The surface this nanobody covers, on a glycosyltransferase from Enterobacteriaceae, runs from the end of a helix through a short loop and along a strand, with a second helix at its edge. Nothing here is measured in a lab: the structures are predicted, and the effect of each edit is judged by computation.

The target, possibly a single domain of the enzyme: MKVSIITVTYNSEKTLRDTLESIELQTYKDIEYIIIDGGSTDNTLKLINEVSTRVTKCLSESDNGIYDALNKGINLSTGDIIGFVHSDDLLARPDIIETIVSRFHETKADVVYGDLVLIINNNN

The starting nanobody: QLQLVESGGGLVQAGGSMRLSCAASRNSNIIWMGWHRQAPGKQRELVAKISNYMPNYADSVKGRFTISRDNTKNTVYLQMNSLKVEDTAVYYCAANVLNELEMYWGQGTQVTVSS

Computed backbone of the complex, before any changes:
Amino acid sequence: MKVSIITVTYNSEKTLRDTLESIELQTYKDIEYIIIDGGSTDNTLKLINEVSTRVTKCLSESDNGIYDALNKGINLSTGDIIGFVHSDDLLARPDIIETIVSRFHETKADVVYGDLVLIINNNN
Amino acid sequence: QLQLVESGGGLVQAGGSMRLSCAASRNSNIIWMGWHRQAPGKQRELVAKISNYMPNYADSVKGRFTISRDNTKNTVYLQMNSLKVEDTAVYYCAANVLNELEMYWGQGTQVTVSS
């Protein structure tokens, strides 16, 4: 089962590394990771190059705000499940995606909302 | 139109070592480069990939293979140690590029591990 994860980013050099690392650490292997960058001018794009081996599609161009970027990510996605992890959030545990996939199989749901539960603000 | 050119394949005895190289034809916005392999009658599978600095390995090659990248030459290397007959495959270089929706692939290089 393919899981598409979408991260929308714009000038997120201060937070994006944690986001990228949380995706890299996932135990689930069949991840399509899509990054939609709104034309960042800081070190955001350099961080992607430094950290991510999971990214499958990365688009960088100016946009008309977060909804425009989200739509771009959705249109590029090919996964059976679509989830969102914002550039200032992260997946709290390495098994989050694996757990969501297991929950989908167990409940036989048409739609899995685990991404909404998994977006944990690391505001300690 | 990025081109990927593999080199370094050939015949090696089990337990031996081999180093593959893959050069990209231009300094594109390459996000990561890597290697996949396809054994006879099997599907193509990931071997290793590397961002600018961070490697990722398939479980079957961890501890035996090392991927590295020279960003000044747009070249990725795969050092393969402790080779097994099961490592026999065509090895394909791959690259993921910013603003490109499809990965780029090399033509492949044959690695044959004899017992």

Residues are numbered sequentially along each chain, not by an antibody scheme. The binder's CDR2 meets the helix end and loop at target Asn49, Glu50 and Thr53. CDR1 lies around target Val55, and CDR3 follows target Thr56 to Ser60 and reaches Leu76. Each design edits the incumbent, the best design so far.

Problem: What does Asn56→Tyr do in CDR2?

Solution: It is expected to reduce affinity, so the starting design remains the incumbent. Binder Asn56 rests against target Thr53 and hydrogen-bonds to it, whereas the tyrosine variant has no reliable predicted pose. The large ring may not fit where a short amide does.

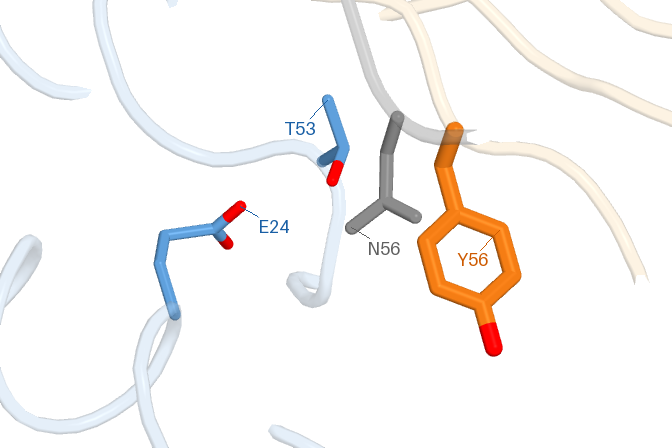
Asn56→Tyr is shown with the old side chain in gray, the new one in orange, and target Glu24 and Thr53 in blue. Throughout, dashed lines are the polar contacts of just the one model drawn; the description keeps to bonds found in a majority of the models.

Problem: How does Tyr53→Lys, also in CDR2, fare?

Solution: This design is expected to be a stronger binder and becomes the incumbent. Both side chains lie against target Glu50. Lysine plausibly suits that acidic partner better because it adds a positive charge while preserving the contact.

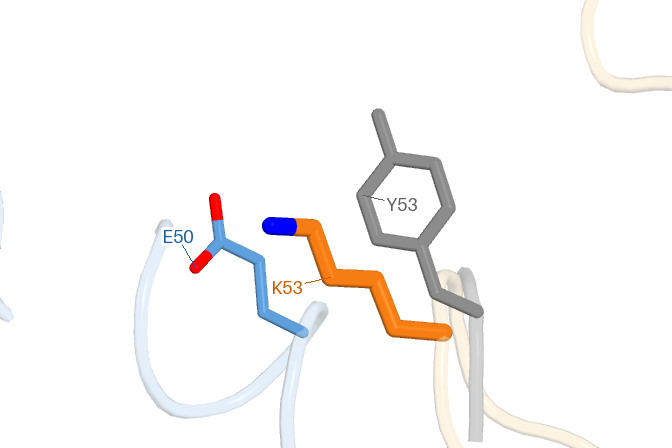
Binder Tyr53→Lys appears beside target Glu50.

Problem: What follows from Ile31→Asn in CDR1?

Solution: The edit is expected to enhance affinity and is carried forward. Isoleucine touches target Val55 and Cys58, and asparagine keeps only Val55. Elsewhere, target Asn49 gains hydrogen bonds from binder Asn52 and the backbone of binder Ile30, while binder Asn56 loses its bond to target Thr53. The benefit may come from the loops settling differently against the helix.

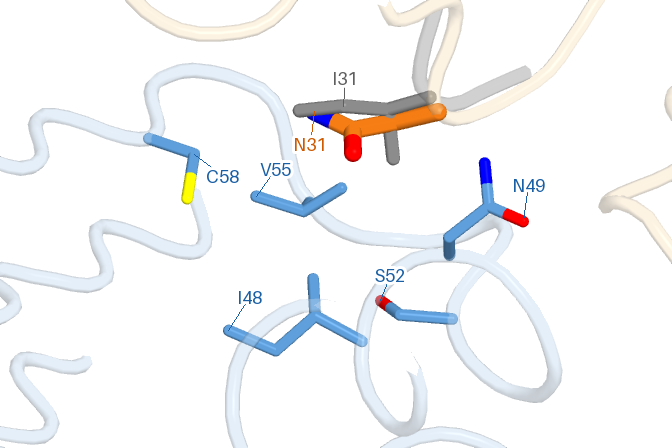
Ile31→Asn is drawn with target Ile48, Asn49, Ser52, Val55 and Cys58.

Problem: What happens with Trp32→Leu, next along CDR1?

Solution: A much weaker binder is expected, and the incumbent stays. Binder Trp32 covers target Thr53 and hydrogen-bonds to the backbone of Thr53 and Val55. With leucine, the nanobody cannot be placed with confidence, perhaps because it lacks both the broad ring and its hydrogen-bond donor.

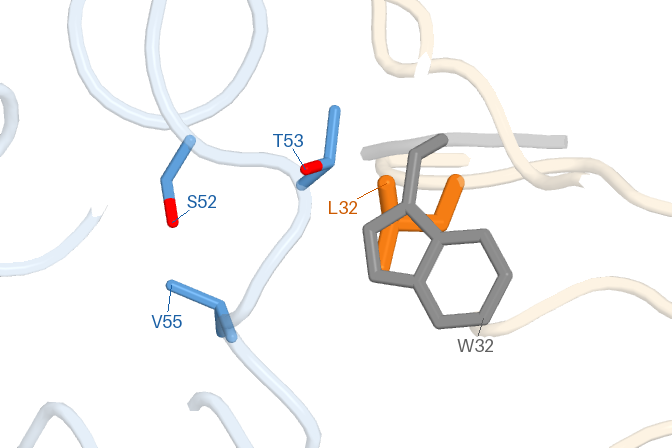
Trp32→Leu is seen with target Ser52, Thr53 and Val55.

Problem: How does Lys53→Arg in CDR2 compare with the incumbent?

Solution: It is expected to be a weaker binder, so lysine is retained. In the incumbent, binder Lys53 lies against target Glu50 and forms a salt bridge with it, but arginine only grazes that residue. Binder Asn52 picks up contact with Glu50 and loses a hydrogen bond to target Asn49. Positive charge alone seems insufficient, and the shape of the group carrying it probably matters too.

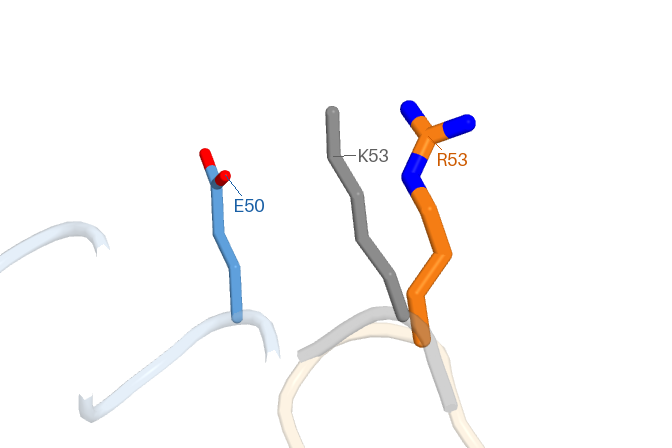
Lys53→Arg is pictured next to target Glu50.

Problem: What is the effect of Met103→Asn in CDR3?

Solution: It is expected to enhance affinity, making this design the incumbent. Methionine has no consistent contact with the target, and asparagine just brushes target Thr56. Over in CDR2, binder Lys53 gains a backbone-to-backbone hydrogen bond with target Glu50, and binder Asn56 recovers its bond to target Thr53. The local contact explains little, so the gain may be indirect.

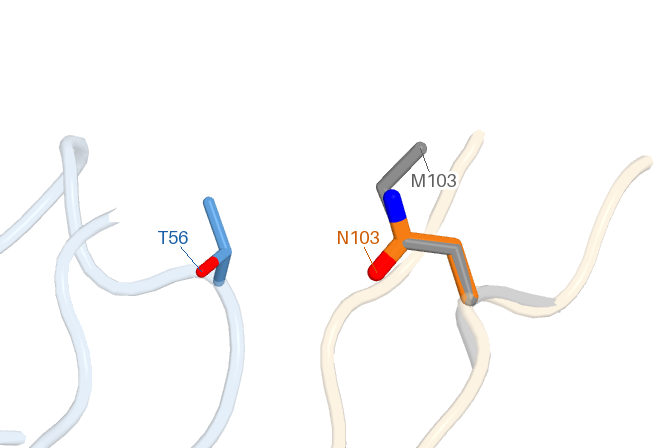
Met103→Asn is shown with target Thr56.

Problem: What if Asn31→Ile restores the starting residue in CDR1?

Solution: Predicted affinity is essentially unchanged, and the incumbent keeps Asn31. Isoleucine adds contact with target Cys58 to that with Val55, while binder Asn52 loses a hydrogen bond to target Asn49. These changes may offset each other. Asparagine's earlier advantage is not evident with binder Asn103 present, which suggests that it depends on the rest of the sequence.

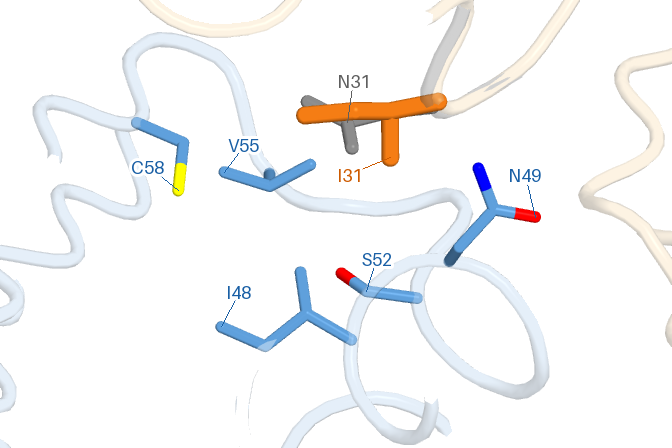
Asn31→Ile appears among target Ile48, Asn49, Ser52, Val55 and Cys58.

Problem: How does the same position respond to Asn31→Glu?

Solution: The edit is expected to reduce affinity sharply and is dropped. Binder Asn31 sits against target Val55, but the glutamate variant yields no dependable complex. Since a neutral amide and a hydrophobic side chain both serve here, the likely difficulty is glutamate's charge or its longer reach.

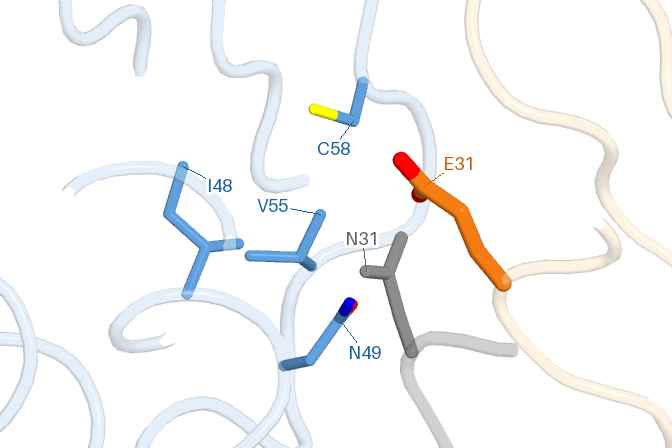
Asn31→Glu is drawn with target Ile48, Asn49, Val55 and Cys58.

Problem: What does Lys49→Gly do in CDR2?

Solution: This design is expected to be a far weaker binder, leaving the incumbent in place. Binder Lys49 leans on target Thr53 and hydrogen-bonds to its backbone, and with glycine the pose becomes uncertain. Removing the side chain presumably gives up that hold on the target's loop and may also loosen CDR2.

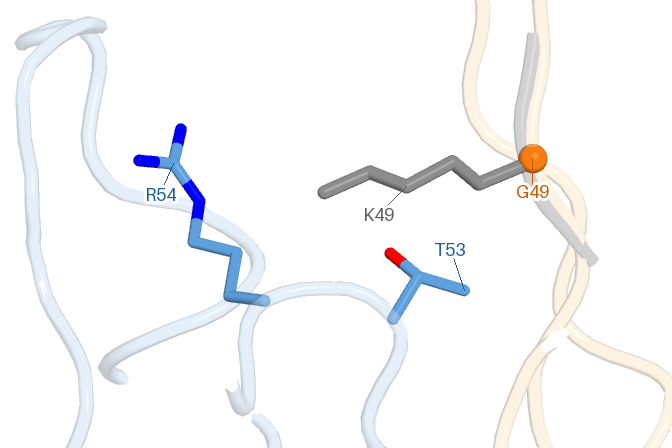
The Lys49→Gly variant is laid onto the incumbent's pose, with target Thr53 and Arg54.

Problem: How does Asn99→Tyr in CDR3 turn out?

Solution: It is expected to reduce affinity greatly and is not kept. Binder Asn99 pairs backbone to backbone with target Cys58 and also hydrogen-bonds to the backbone of target Ser60. No convincing pose emerges for tyrosine. It could in principle make the same backbone pairing, so its bulk or the missing amide is the more likely cause.

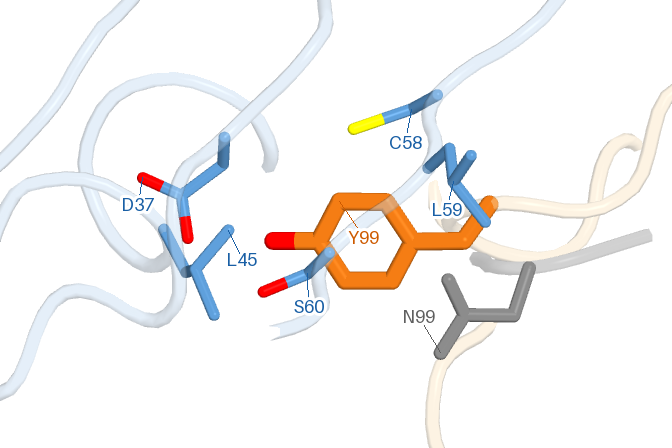
Asn99→Tyr is overlaid on the incumbent's pose near target Asp37, Leu45, Cys58, Leu59 and Ser60.

Problem: What does Trp32→Leu do in CDR1 now that the incumbent carries Asn103?

Solution: A weaker binder is expected, so tryptophan stays. This time leucine is modelled against target Thr53 and Val55, but without tryptophan's hydrogen bonds to their backbone. Binder Asn31 also loses contact with target Val55, and binder Lys53 loses its backbone bond to target Glu50. The penalty is milder in this background, yet nonpolar contact apparently cannot replace what tryptophan supplies.

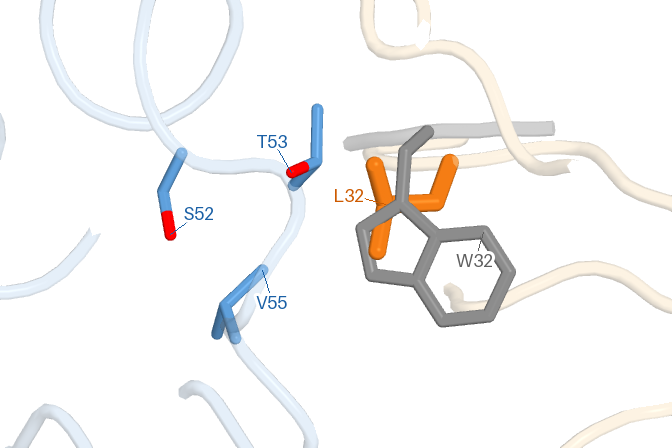
Trp32→Leu is shown beside target Ser52, Thr53 and Val55.

Problem: What comes of Asn99→Phe in CDR3?

Solution: The design is expected to be a much weaker binder and is set aside. In place of binder Asn99's hydrogen bonds to the backbone of target Cys58 and Ser60, there is no trustworthy pose to inspect. Phenylalanine fares like tyrosine, which points to the exchange of a small amide for a ring, with or without a hydroxyl.

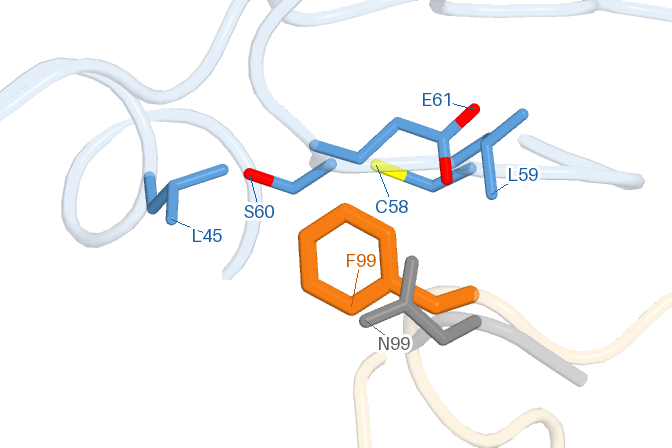
Asn99→Phe is placed on the incumbent's pose with target Leu45, Cys58, Leu59, Ser60 and Glu61.

Problem: How does Asn96→Asp in CDR3 affect the design?

Solution: It is expected to reduce affinity steeply, and the incumbent stands. Binder Asn96 hydrogen-bonds to the backbone of target Thr56, while the aspartate variant has no reliable placement. Aspartate is almost the same size, but it is charged and normally cannot donate a hydrogen bond from its side chain. That would be a poor match if the partner is a backbone carbonyl.

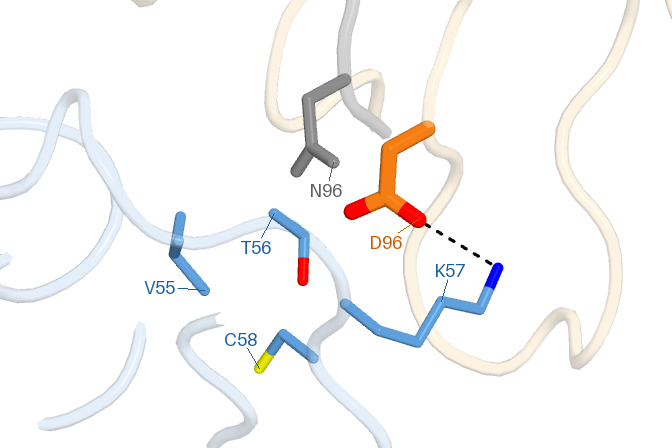
Asn96→Asp is pictured with target Val55, Thr56, Lys57 and Cys58.

Problem: What is the outcome of Ser51→Phe in CDR2?

Solution: A far weaker binder is expected, so serine is retained. Binder Ser51 hydrogen-bonds to the backbone of target Glu50, and phenylalanine leaves the predicted complex in doubt. A side chain as short as serine must approach closely to make that bond, probably leaving little room for a ring.

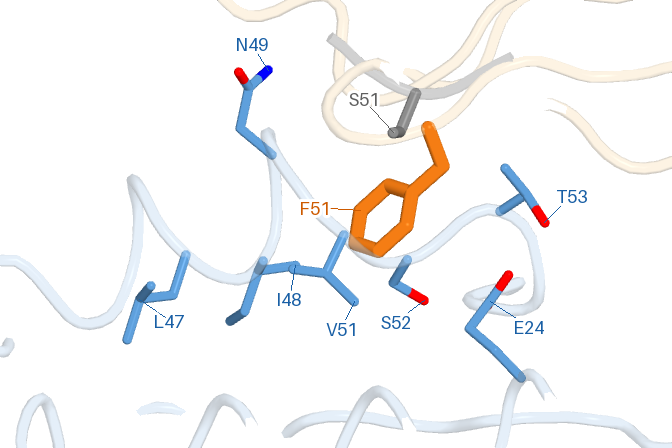
Ser51→Phe is superimposed on the incumbent's pose among target residues including Ile48, Asn49, Val51, Ser52 and Thr53.

Problem: What happens with Asn96→Phe in CDR3?

Solution: The edit is expected to reduce affinity by a wide margin and is discarded. Phenylalanine has no polar group to reproduce binder Asn96's bond to the backbone of target Thr56, and the variant is not docked with any certainty. Aspartate and phenylalanine differ greatly but both lack a side-chain donor, which suggests that this is what the position needs.

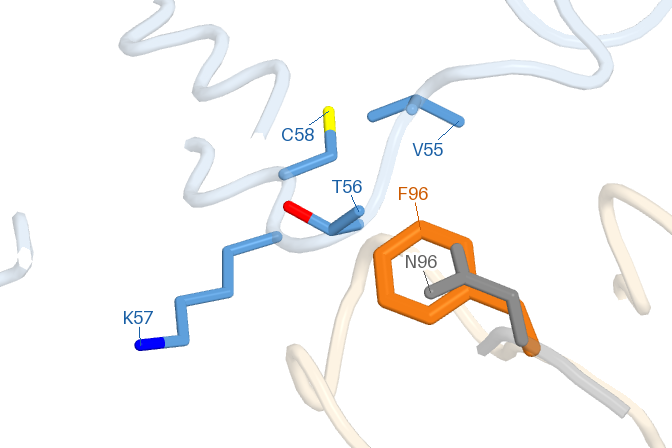
Asn96→Phe is laid onto the incumbent's pose beside target Val55, Thr56, Lys57 and Cys58.

Problem: How does Leu98→Phe in CDR3 fare?

Solution: It is expected to be a much weaker binder, and the incumbent keeps leucine. Binder Leu98 rests on target Cys58, whereas phenylalanine touches target Leu45 and Ser60 as well. The contacts do not explain the loss, and they show that a wider footprint need not improve a design.

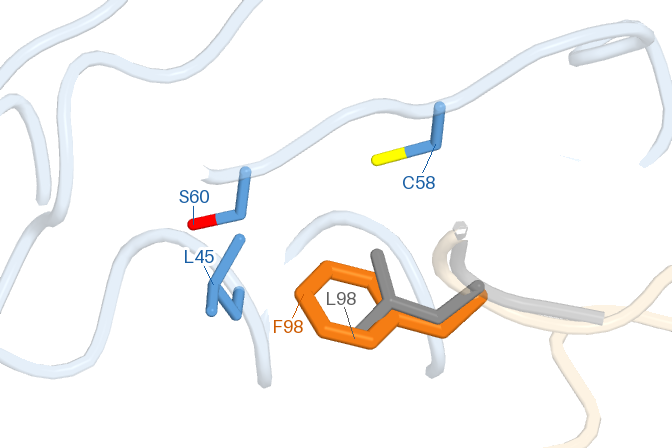
Leu98→Phe is drawn with target Leu45, Cys58 and Ser60.

The best design overall carries Ile31→Asn + Tyr53→Lys + Met103→Asn. It is expected to be a much stronger binder than the start, and its interface is predicted with confidence.

Its sequence: QLQLVESGGGLVQAGGSMRLSCAASRNSNINWMGWHRQAPGKQRELVAKISNKMPNYADSVKGRFTISRDNTKNTVYLQMNSLKVEDTAVYYCAANVLNELENYWGQGTQVTVSS

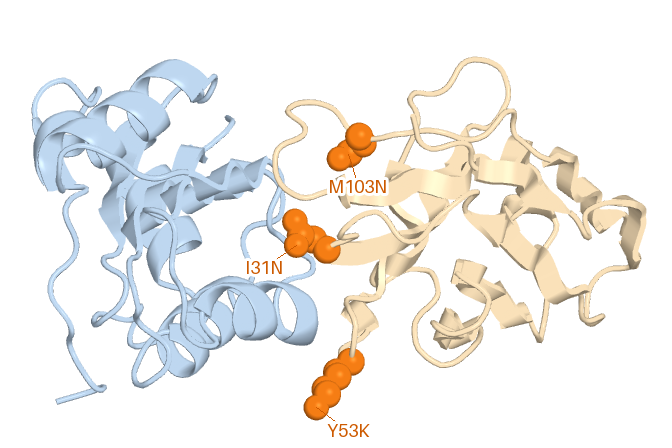
The whole final complex shows the target in pale blue and the binder in pale orange, with side chains that differ from the start as orange spheres.

Against this target, the predictions favor a binder that hydrogen-bonds to the exposed backbone of the helix end, loop and strand. Binder Ser51 does this at target Glu50, binder Lys49 and Trp32 at target Thr53, and Trp32 again at target Val55. Binder Asn96 and Asn99 continue the pattern along target Thr56, Cys58 and Ser60. The preferred binder side chains are therefore small, neutral and polar at 51, 96 and 99, with tryptophan at 32 and lysine at 49.

Around that core, the predictions prefer lysine to tyrosine or arginine at binder position 53, facing target Glu50. They also favor asparagine at binder positions 56 and 103 and leucine at 98, while position 31 accepts asparagine or isoleucine in the final background. The final model has binder Leu101 against target Leu76 and a salt bridge from framework Asp59 to target Lys29, though no edit tests either. The changes to avoid in the binder, by these predictions, are acidic residues at 31 and 96, aromatic rings at 51, 56, 96, 98 and 99, and trimming away the hydrogen-bonding side chains at 32 and 49.